Antibody variants against a 4Fe-4S ferredoxin-type protein

The target is a 4Fe-4S ferredoxin-type domain-containing protein.

Target sequence: MTKIKHFRDKCIGCAYCVEIAPEFWKMNMEDGRCDLVGSARNRSWFELEIFQDEVERNRKVAAICPGKCIRIETK

Starting antibody Fv, numbered sequentially along each chain: VH: QVQLVQSGAEVKKPGASVKVSCKAFGYTFTDDAIHWVRQAPGQGLEWVGWILPILDLKRYAQKFQGRVTMTRDTSISTAYMELSRLRSDDTAVYYCARSRHEDFHYLDSWGQGTMVTVSS VL: DIQMTQSPSSVSASVGDRVTIACQASQYISDKLNWYQQRPGKAPQLLIYKASTLQSGVPSRFSGSGSGTDFTLTINSLQPEDFATYYCQQLKGSLATFGGGTKLEIK

Here is the predicted structure of the unmutated complex.
Amino acid sequence: MTKIKHFRDKCIGCAYCVEIAPEFWKMNMEDGRCDLVGSARNRSWFELEIFQDEVERNRKVAAICPGKCIRIETK
Amino acid sequence: QVQLVQSGAEVKKPGASVKVSCKAFGYTFTDDAIHWVRQAPGQGLEWVGWILPILDLKRYAQKFQGRVTMTRDTSISTAYMELSRLRSDDTAVYYCARSRHEDFHYLDSWGQGTMVTVSS
Amino acid sequence: DIQMTQSPSSVSASVGDRVTIACQASQYISDKLNWYQQRPGKAPQLLIYKASTLQSGVPSRFSGSGSGTDFTLTINSLQPEDFATYYCQQLKGSLATFGGGTKLEIK
């Protein structure tokens, strides 16, 4: 099981996530941060299970994120 | 000592294209975004777009969508902006400017500018 | 698009005066507002970022304030080298917009 975890409060709003993986990430213009589409909130984290063929793109998102607020976890 | 050095002035006819270069010094070129901003004679600043070299990510102002292409060559730490189908109102000084990876929101270093003149 | 409105479009002042320049965003932008100075014939230079933080090397007579939609740049004790045009700029949603500029003229 692979999961994206997004600590949204640390997002600086660069929109790199949206440019790399637009089907997973959308810009929220109310506060200028990214949303992880379809995620479930767990305290301060937004979490989404993803398929294996979706992992590489989202690892690029996690690596480039200036706020270091995106993690990819495999159980 | 961050420095951005741009290519020289250009004179073009309407309908042509122009490609302006911006060579970066004094920082890790791939990690920071390069923005392009233009200024017509006697006018204000107008944002064109940005490129992030490490992943070739880009975003353009809607006004320029379809006419502008931003590229880079990471081996020579150089960003490029190409504007096609030039019109006389594209006459402007074109600046490149850097935003730091950690602080995307402001442009802390600017190139000297490249004058592009479009005349018949 | 977020529109940035600067006022006044020009101002005349004397050396030693206090000058205030206003910038208004069409939408809430928090503190994500920057100020640039452009001297005649030169590239713009960053003065203030995040509404109120002075860039390194900027004289302390410059200050910025505001949050949300209304922002000001203040120059205390105006000097001859402050003759320039001043621009505000925002970058919400990774799309930048500049204000129209305020030309500061020395009487």

All structures and binding outcomes here are computed predictions, and none comes from an experiment.

The first variant changes heavy phenylalanine 104 to tyrosine, in CDR-H3, and is a poorer predicted binder than the starting design, which stays as the baseline. Heavy Phe104 rests against target Cys14 and Tyr16, whereas the tyrosine version cannot be placed on the target with confidence. The only addition is a hydroxyl, so the site may lack either the room or a hydrogen-bonding partner for it.

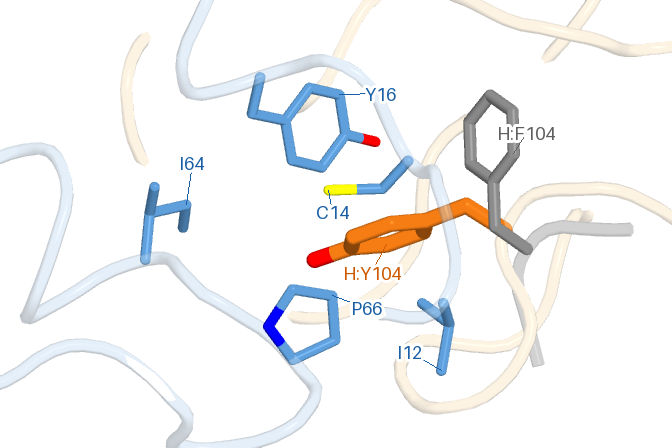
Heavy phenylalanine 104 (gray) to tyrosine (orange), with target residues including Cys14 and Tyr16 in blue. Here and below, any dashes link polar atoms that lie close in one sampled model; the discussion ignores those that don't recur across predictions.

Changing heavy leucine 107 to phenylalanine, further along CDR-H3, gives a better predicted binder and a new baseline. Neither side chain makes steady contact with the target, but light Ser94 gains a hydrogen bond to the backbone of target Cys14. The larger ring may act indirectly, by adjusting how the heavy and light loops sit together.

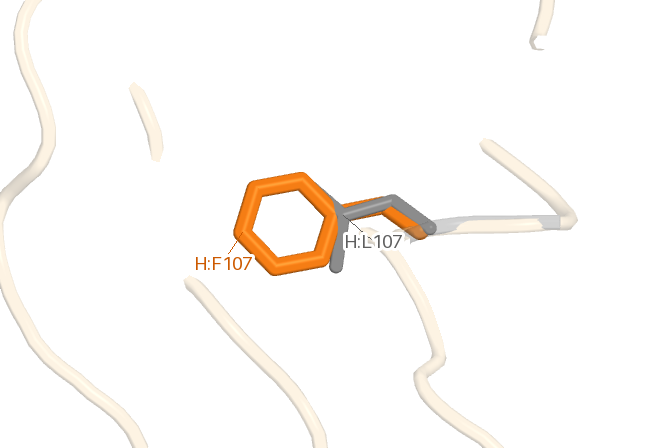
Heavy leucine 107 to phenylalanine, with no target residue near enough to show.

Heavy leucine 55 to valine in CDR-H2, together with heavy histidine 105 to tryptophan in CDR-H3, makes a much poorer predicted binder. In the baseline, heavy Leu55 lies against target Ile64 and heavy His105 hydrogen-bonds to the backbone of target Ile12. The variant has no reliable bound structure. Valine's shorter reach or tryptophan's bulk could be responsible, and neither is kept.

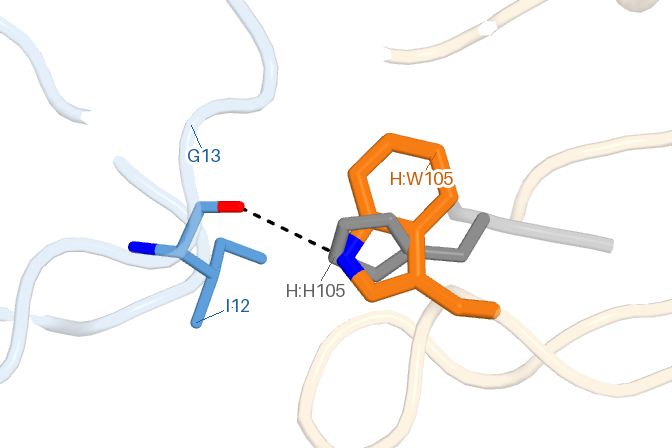
Heavy histidine 105 to tryptophan, beside target Ile12 and Gly13.

With heavy histidine 101 changed to tyrosine in CDR-H3, the antibody is a far poorer predicted binder. The histidine touches target Tyr16, Ile64 and Pro66 and hydrogen-bonds to the Ile64 backbone. No convincing complex emerges with tyrosine, whose longer side chain probably cannot put a polar group where the compact imidazole does.

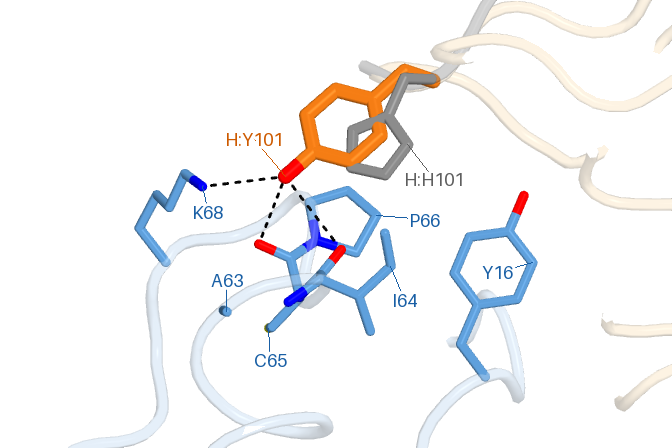
Heavy histidine 101 to tyrosine, among target Tyr16, Ile64 and Pro66.

Pairing heavy leucine 57 to isoleucine in CDR-H2 with heavy phenylalanine 104 to tyrosine yields a much poorer predicted binder. Beforehand, heavy Leu57 covers target Tyr16 and Ile20, both helical residues, and heavy Phe104 meets target Cys14. Afterwards the binding geometry is uncertain. The tyrosine was already unfavorable alone, though on an earlier baseline, so isoleucine's share is unclear.

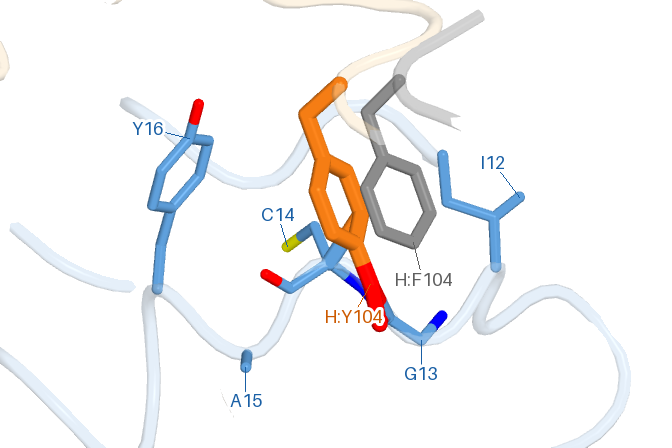
Heavy phenylalanine 104 to tyrosine, along target Ile12 through Tyr16.

The variant carrying heavy leucine 52 to phenylalanine, in CDR-H2, is a far poorer predicted binder. The leucine spans target Tyr16 and Ile64, while phenylalanine leaves the antibody without a well-defined placement. Both are hydrophobic, which suggests that the trouble lies in fitting a broad, rigid ring into this space.

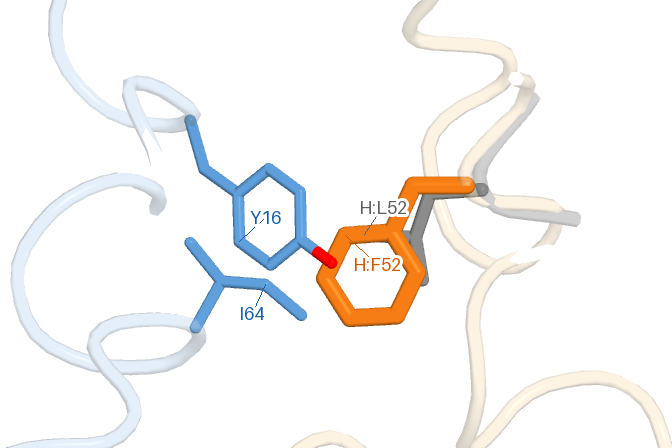
Heavy leucine 52 to phenylalanine, overlaid on the baseline pose near target Tyr16 and Ile64.

Substituting heavy leucine 57 to aspartate and heavy phenylalanine 104 to isoleucine produces a much poorer predicted binder. The leucine's contacts with target Tyr16 and Ile20, and the ring's with target Cys14, give way to a complex too uncertain to read. Aspartate would bring negative charge to a nonpolar patch near target Glu19, and isoleucine lacks a flat face. Either might account for the loss.

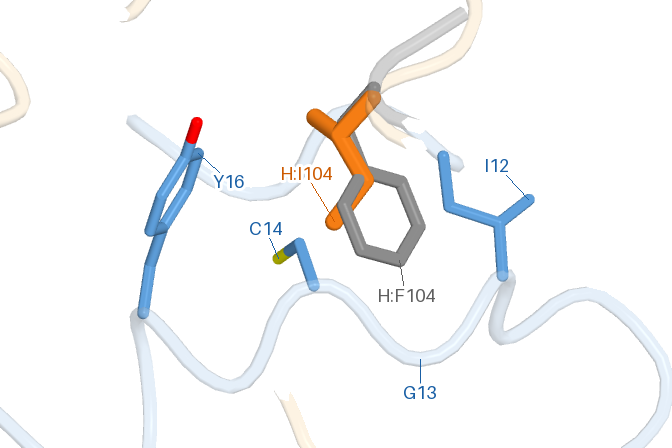
Heavy phenylalanine 104 to isoleucine, superimposed on the baseline pose by target Cys14 and Tyr16.

Heavy histidine 105 to tryptophan, this time with light serine 94 to threonine in CDR-L3, gives a far poorer predicted binder. Both original residues hydrogen-bond to the backbone of a target loop, the histidine at Ile12 and the serine at Cys14. The variant finds no dependable binding mode. Such bonds need close approach, which extra bulk could prevent, but neither substitution is tested alone.

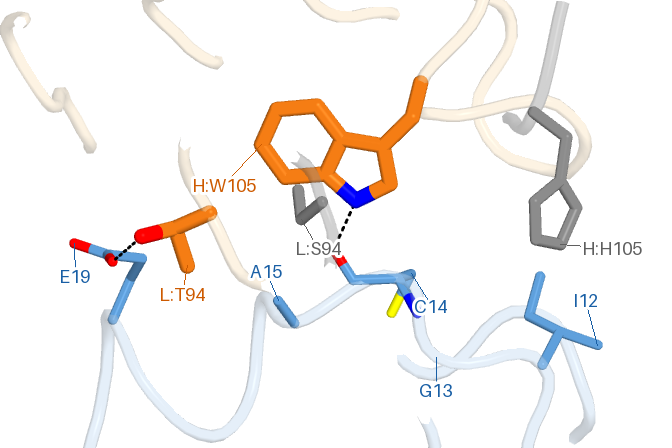
Light serine 94 to threonine and heavy histidine 105 to tryptophan, with target Ile12 through Ala15.

When heavy phenylalanine 104 goes to valine, the result is a much poorer predicted binder. The ring sits on target Cys14 in the baseline, and with valine the antibody's position is unresolved. A short, branched side chain probably leaves much of the ring's space unfilled.

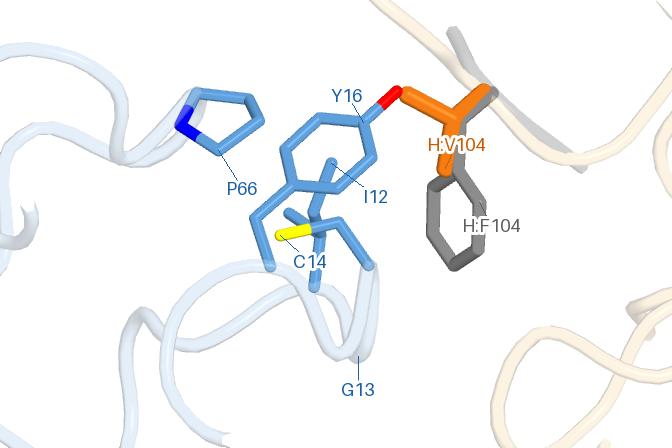
Heavy phenylalanine 104 to valine, near target Cys14, Tyr16 and Pro66.

Light glycine 93 to glutamine, in CDR-L3, makes the antibody a far poorer predicted binder. The glycine only grazes target Gly13, Met27 and Met29, yet its replacement leaves no trustworthy complex. There may be no room for a side chain here, or the loop may need backbone angles that glycine adopts most easily.

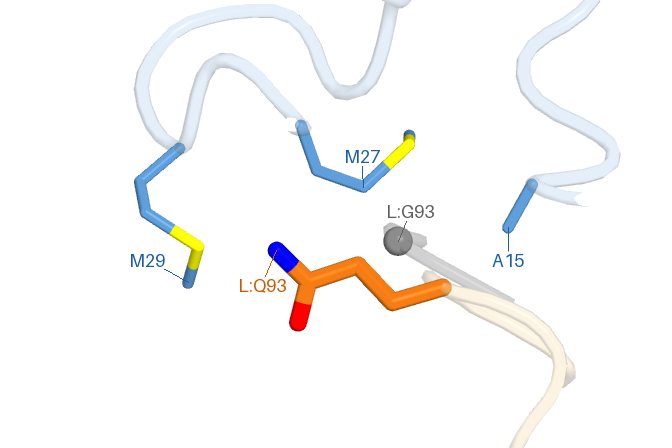
Light glycine 93 to glutamine, beside target Ala15, Met27 and Met29.

Changing heavy alanine 33 to proline, in CDR-H1, yields a better predicted binder, and the proline joins heavy Phe107 in the baseline. Both residues merely brush target Tyr16, so contacts do not explain the gain. Proline restricts the backbone and might steady the loop in a useful shape.

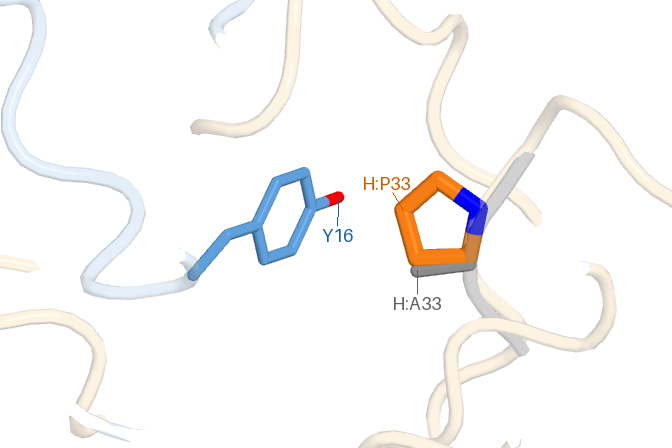
Heavy alanine 33 to proline, next to target Tyr16.

Two CDR-H2 substitutions, heavy leucine 52 to histidine and heavy arginine 59 to isoleucine, together make a much poorer predicted binder. The baseline has the leucine against target Tyr16 and Ile64 and the arginine in a salt bridge with target Glu19. How the variant would sit is unclear. Isoleucine cannot supply the charge, and histidine adds polarity to a hydrophobic contact, so both are plausible causes.

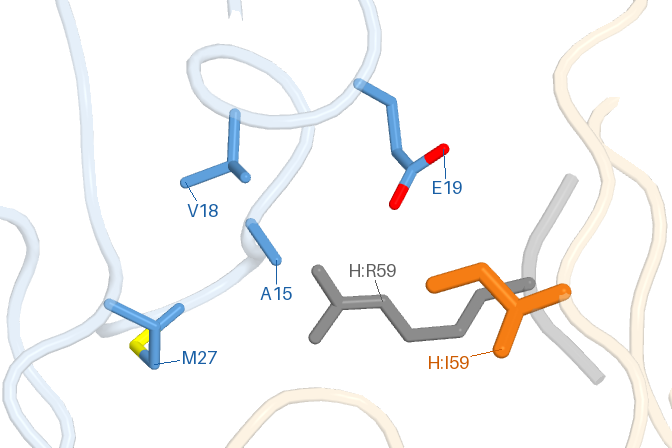
Heavy arginine 59 to isoleucine, near target Val18, Glu19 and Met27.

Heavy leucine 52 to isoleucine results in a far poorer predicted binder. Leucine's packing against target Tyr16 and Ile64 is replaced by no clear bound arrangement. The two residues are isomers, with isoleucine branching closer to the backbone. Taken with the phenylalanine result, this suggests that the position depends on leucine's particular shape.

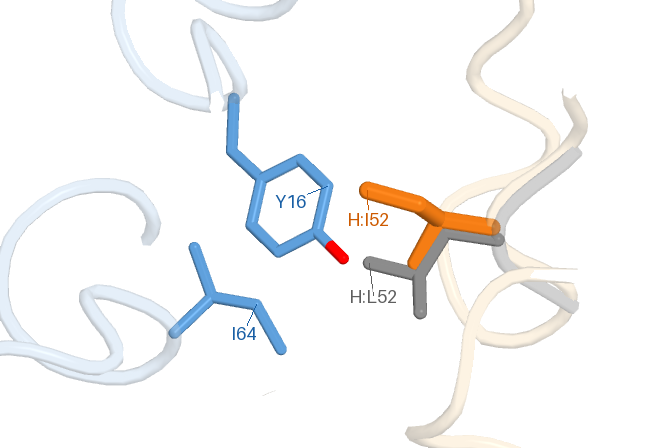
Heavy leucine 52 to isoleucine, laid over the baseline pose with target Tyr16 and Ile64.

With heavy tryptophan 50 changed to methionine in CDR-H2, the variant is a much poorer predicted binder. The indole lies against target Tyr16, while the methionine version settles into no credible pose. A thin, flexible chain probably cannot stand in for that wide aromatic surface.

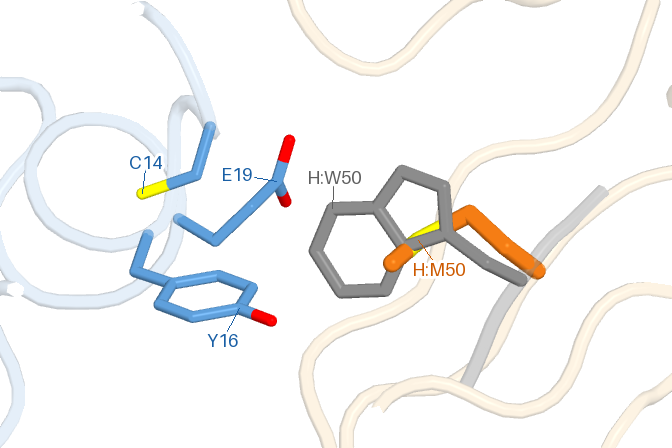
Heavy tryptophan 50 to methionine, overlaid on the baseline pose near target Cys14, Tyr16 and Glu19.

Heavy phenylalanine 104 to valine, now on the baseline containing heavy Pro33, is a far poorer predicted binder here too. Phenylalanine reaches target Cys14 and Tyr16, but valine keeps only Cys14. Heavy His101 also loses its hydrogen bond to the target Ile64 backbone, and light Ser94 stops packing against target Cys14. The ring therefore seems to help seat other parts of the interface.

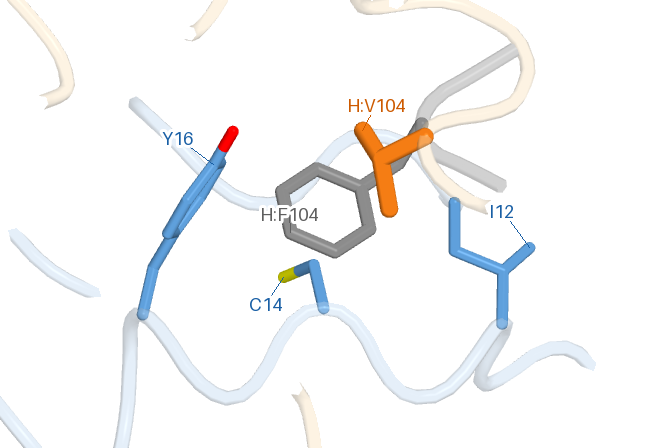
Heavy phenylalanine 104 to valine, with target Ile12, Cys14 and Tyr16.

Light alanine 96 to glycine, in CDR-L3, gives a better predicted binder and is carried forward. Neither residue has a lasting contact with the target, leaving no direct explanation. Removing the methyl group might relieve crowding within the antibody or let the loop relax.

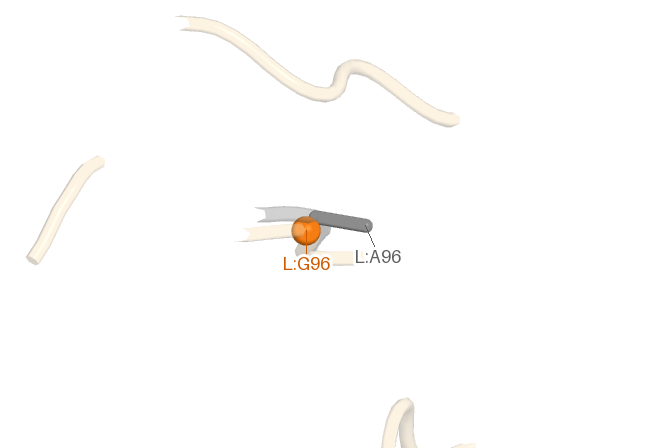
Light alanine 96 to glycine, with no target residue close enough to draw.

Combining heavy proline 33 to tryptophan with heavy leucine 52 to phenylalanine produces a much poorer predicted binder. In the baseline, the proline skims target Tyr16 and the leucine packs against target Tyr16 and Ile64. The variant cannot be positioned reliably, perhaps because the larger rings crowd that tyrosine. The phenylalanine was already damaging alone, so this says little about the tryptophan.

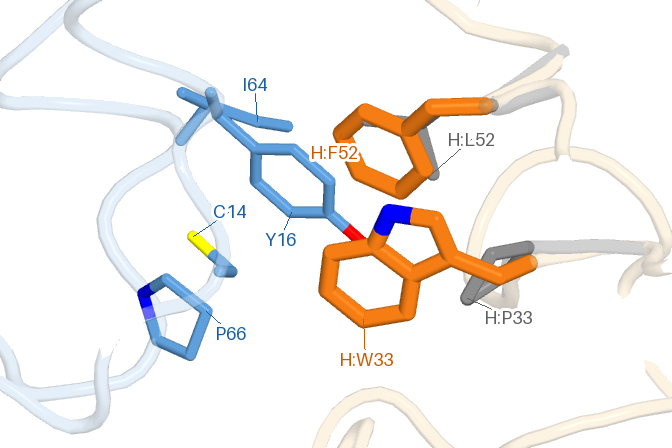
Heavy proline 33 to tryptophan and leucine 52 to phenylalanine, superimposed on the baseline pose around target Tyr16 and Ile64.

Light lysine 32 to isoleucine in CDR-L1, with light lysine 92 to phenylalanine in CDR-L3, makes a better predicted binder, and both are kept. Light Lys32 has a glancing contact with target Ile12, whereas the isoleucine has no steady partner. Light Phe92 gives up the lysine's hydrogen bonds to the backbone of target Met29 and Glu30 but still packs against target Met29, Asp31 and Gly32. Elsewhere, heavy His105 gains packing with target Ile12, and light Ser94 with target Ala15. An aromatic ring suits a methionine neighbor, and closer packing may outweigh the lost bonds, although neither substitution can be credited separately.

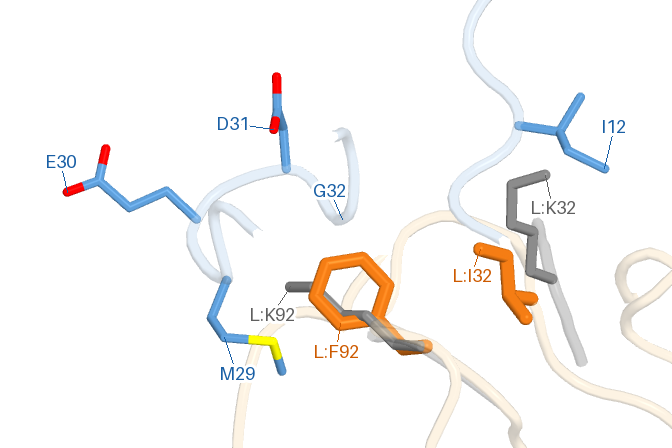
Light lysine 32 to isoleucine and lysine 92 to phenylalanine, with target Ile12 and Met29 through Gly32.

That variant is the best overall, carrying heavy Pro33 and Phe107 with light Ile32, Phe92 and Gly96. It is a far better predicted binder than the start, and its interface is modelled with confidence.

Its sequence: VH: QVQLVQSGAEVKKPGASVKVSCKAFGYTFTDDPIHWVRQAPGQGLEWVGWILPILDLKRYAQKFQGRVTMTRDTSISTAYMELSRLRSDDTAVYYCARSRHEDFHYFDSWGQGTMVTVSS VL: DIQMTQSPSSVSASVGDRVTIACQASQYISDILNWYQQRPGKAPQLLIYKASTLQSGVPSRFSGSGSGTDFTLTINSLQPEDFATYYCQQLFGSLGTFGGGTKLEIK

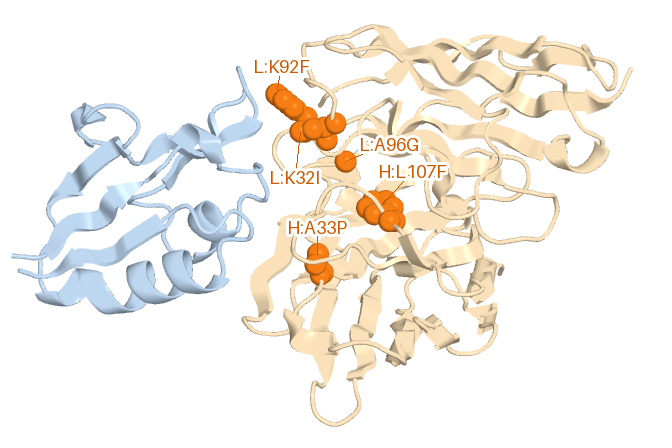
The whole final complex, with the target pale blue, the antibody pale orange and side chains that differ from the start as orange spheres.

Against this target, the predictions favor closely fitted nonpolar side chains around target Tyr16 and Ile64. That means the broad ring of heavy Trp50, leucine specifically at heavy 52, and phenylalanine at heavy 104, which also covers target Cys14. Heavy Leu55 and Leu57 complete the patch, though they are only ever changed alongside other residues.

The favored polar contacts are a salt bridge from heavy Arg59 to target Glu19 and hydrogen bonds from compact side chains to the target backbone: heavy His101 to Ile64, heavy His105 to Ile12 and light Ser94 to Cys14. Near target Met29, light 92 accepts an aromatic ring, at least alongside light Ile32.

The predictions argue against reshaping this core, even by swaps as mild as leucine to isoleucine or phenylalanine to tyrosine, and against putting a large side chain at light Gly93. Predicted gains come mostly from loop positions with little or no target contact, namely proline at heavy 33, phenylalanine at heavy 107 and glycine at light 96.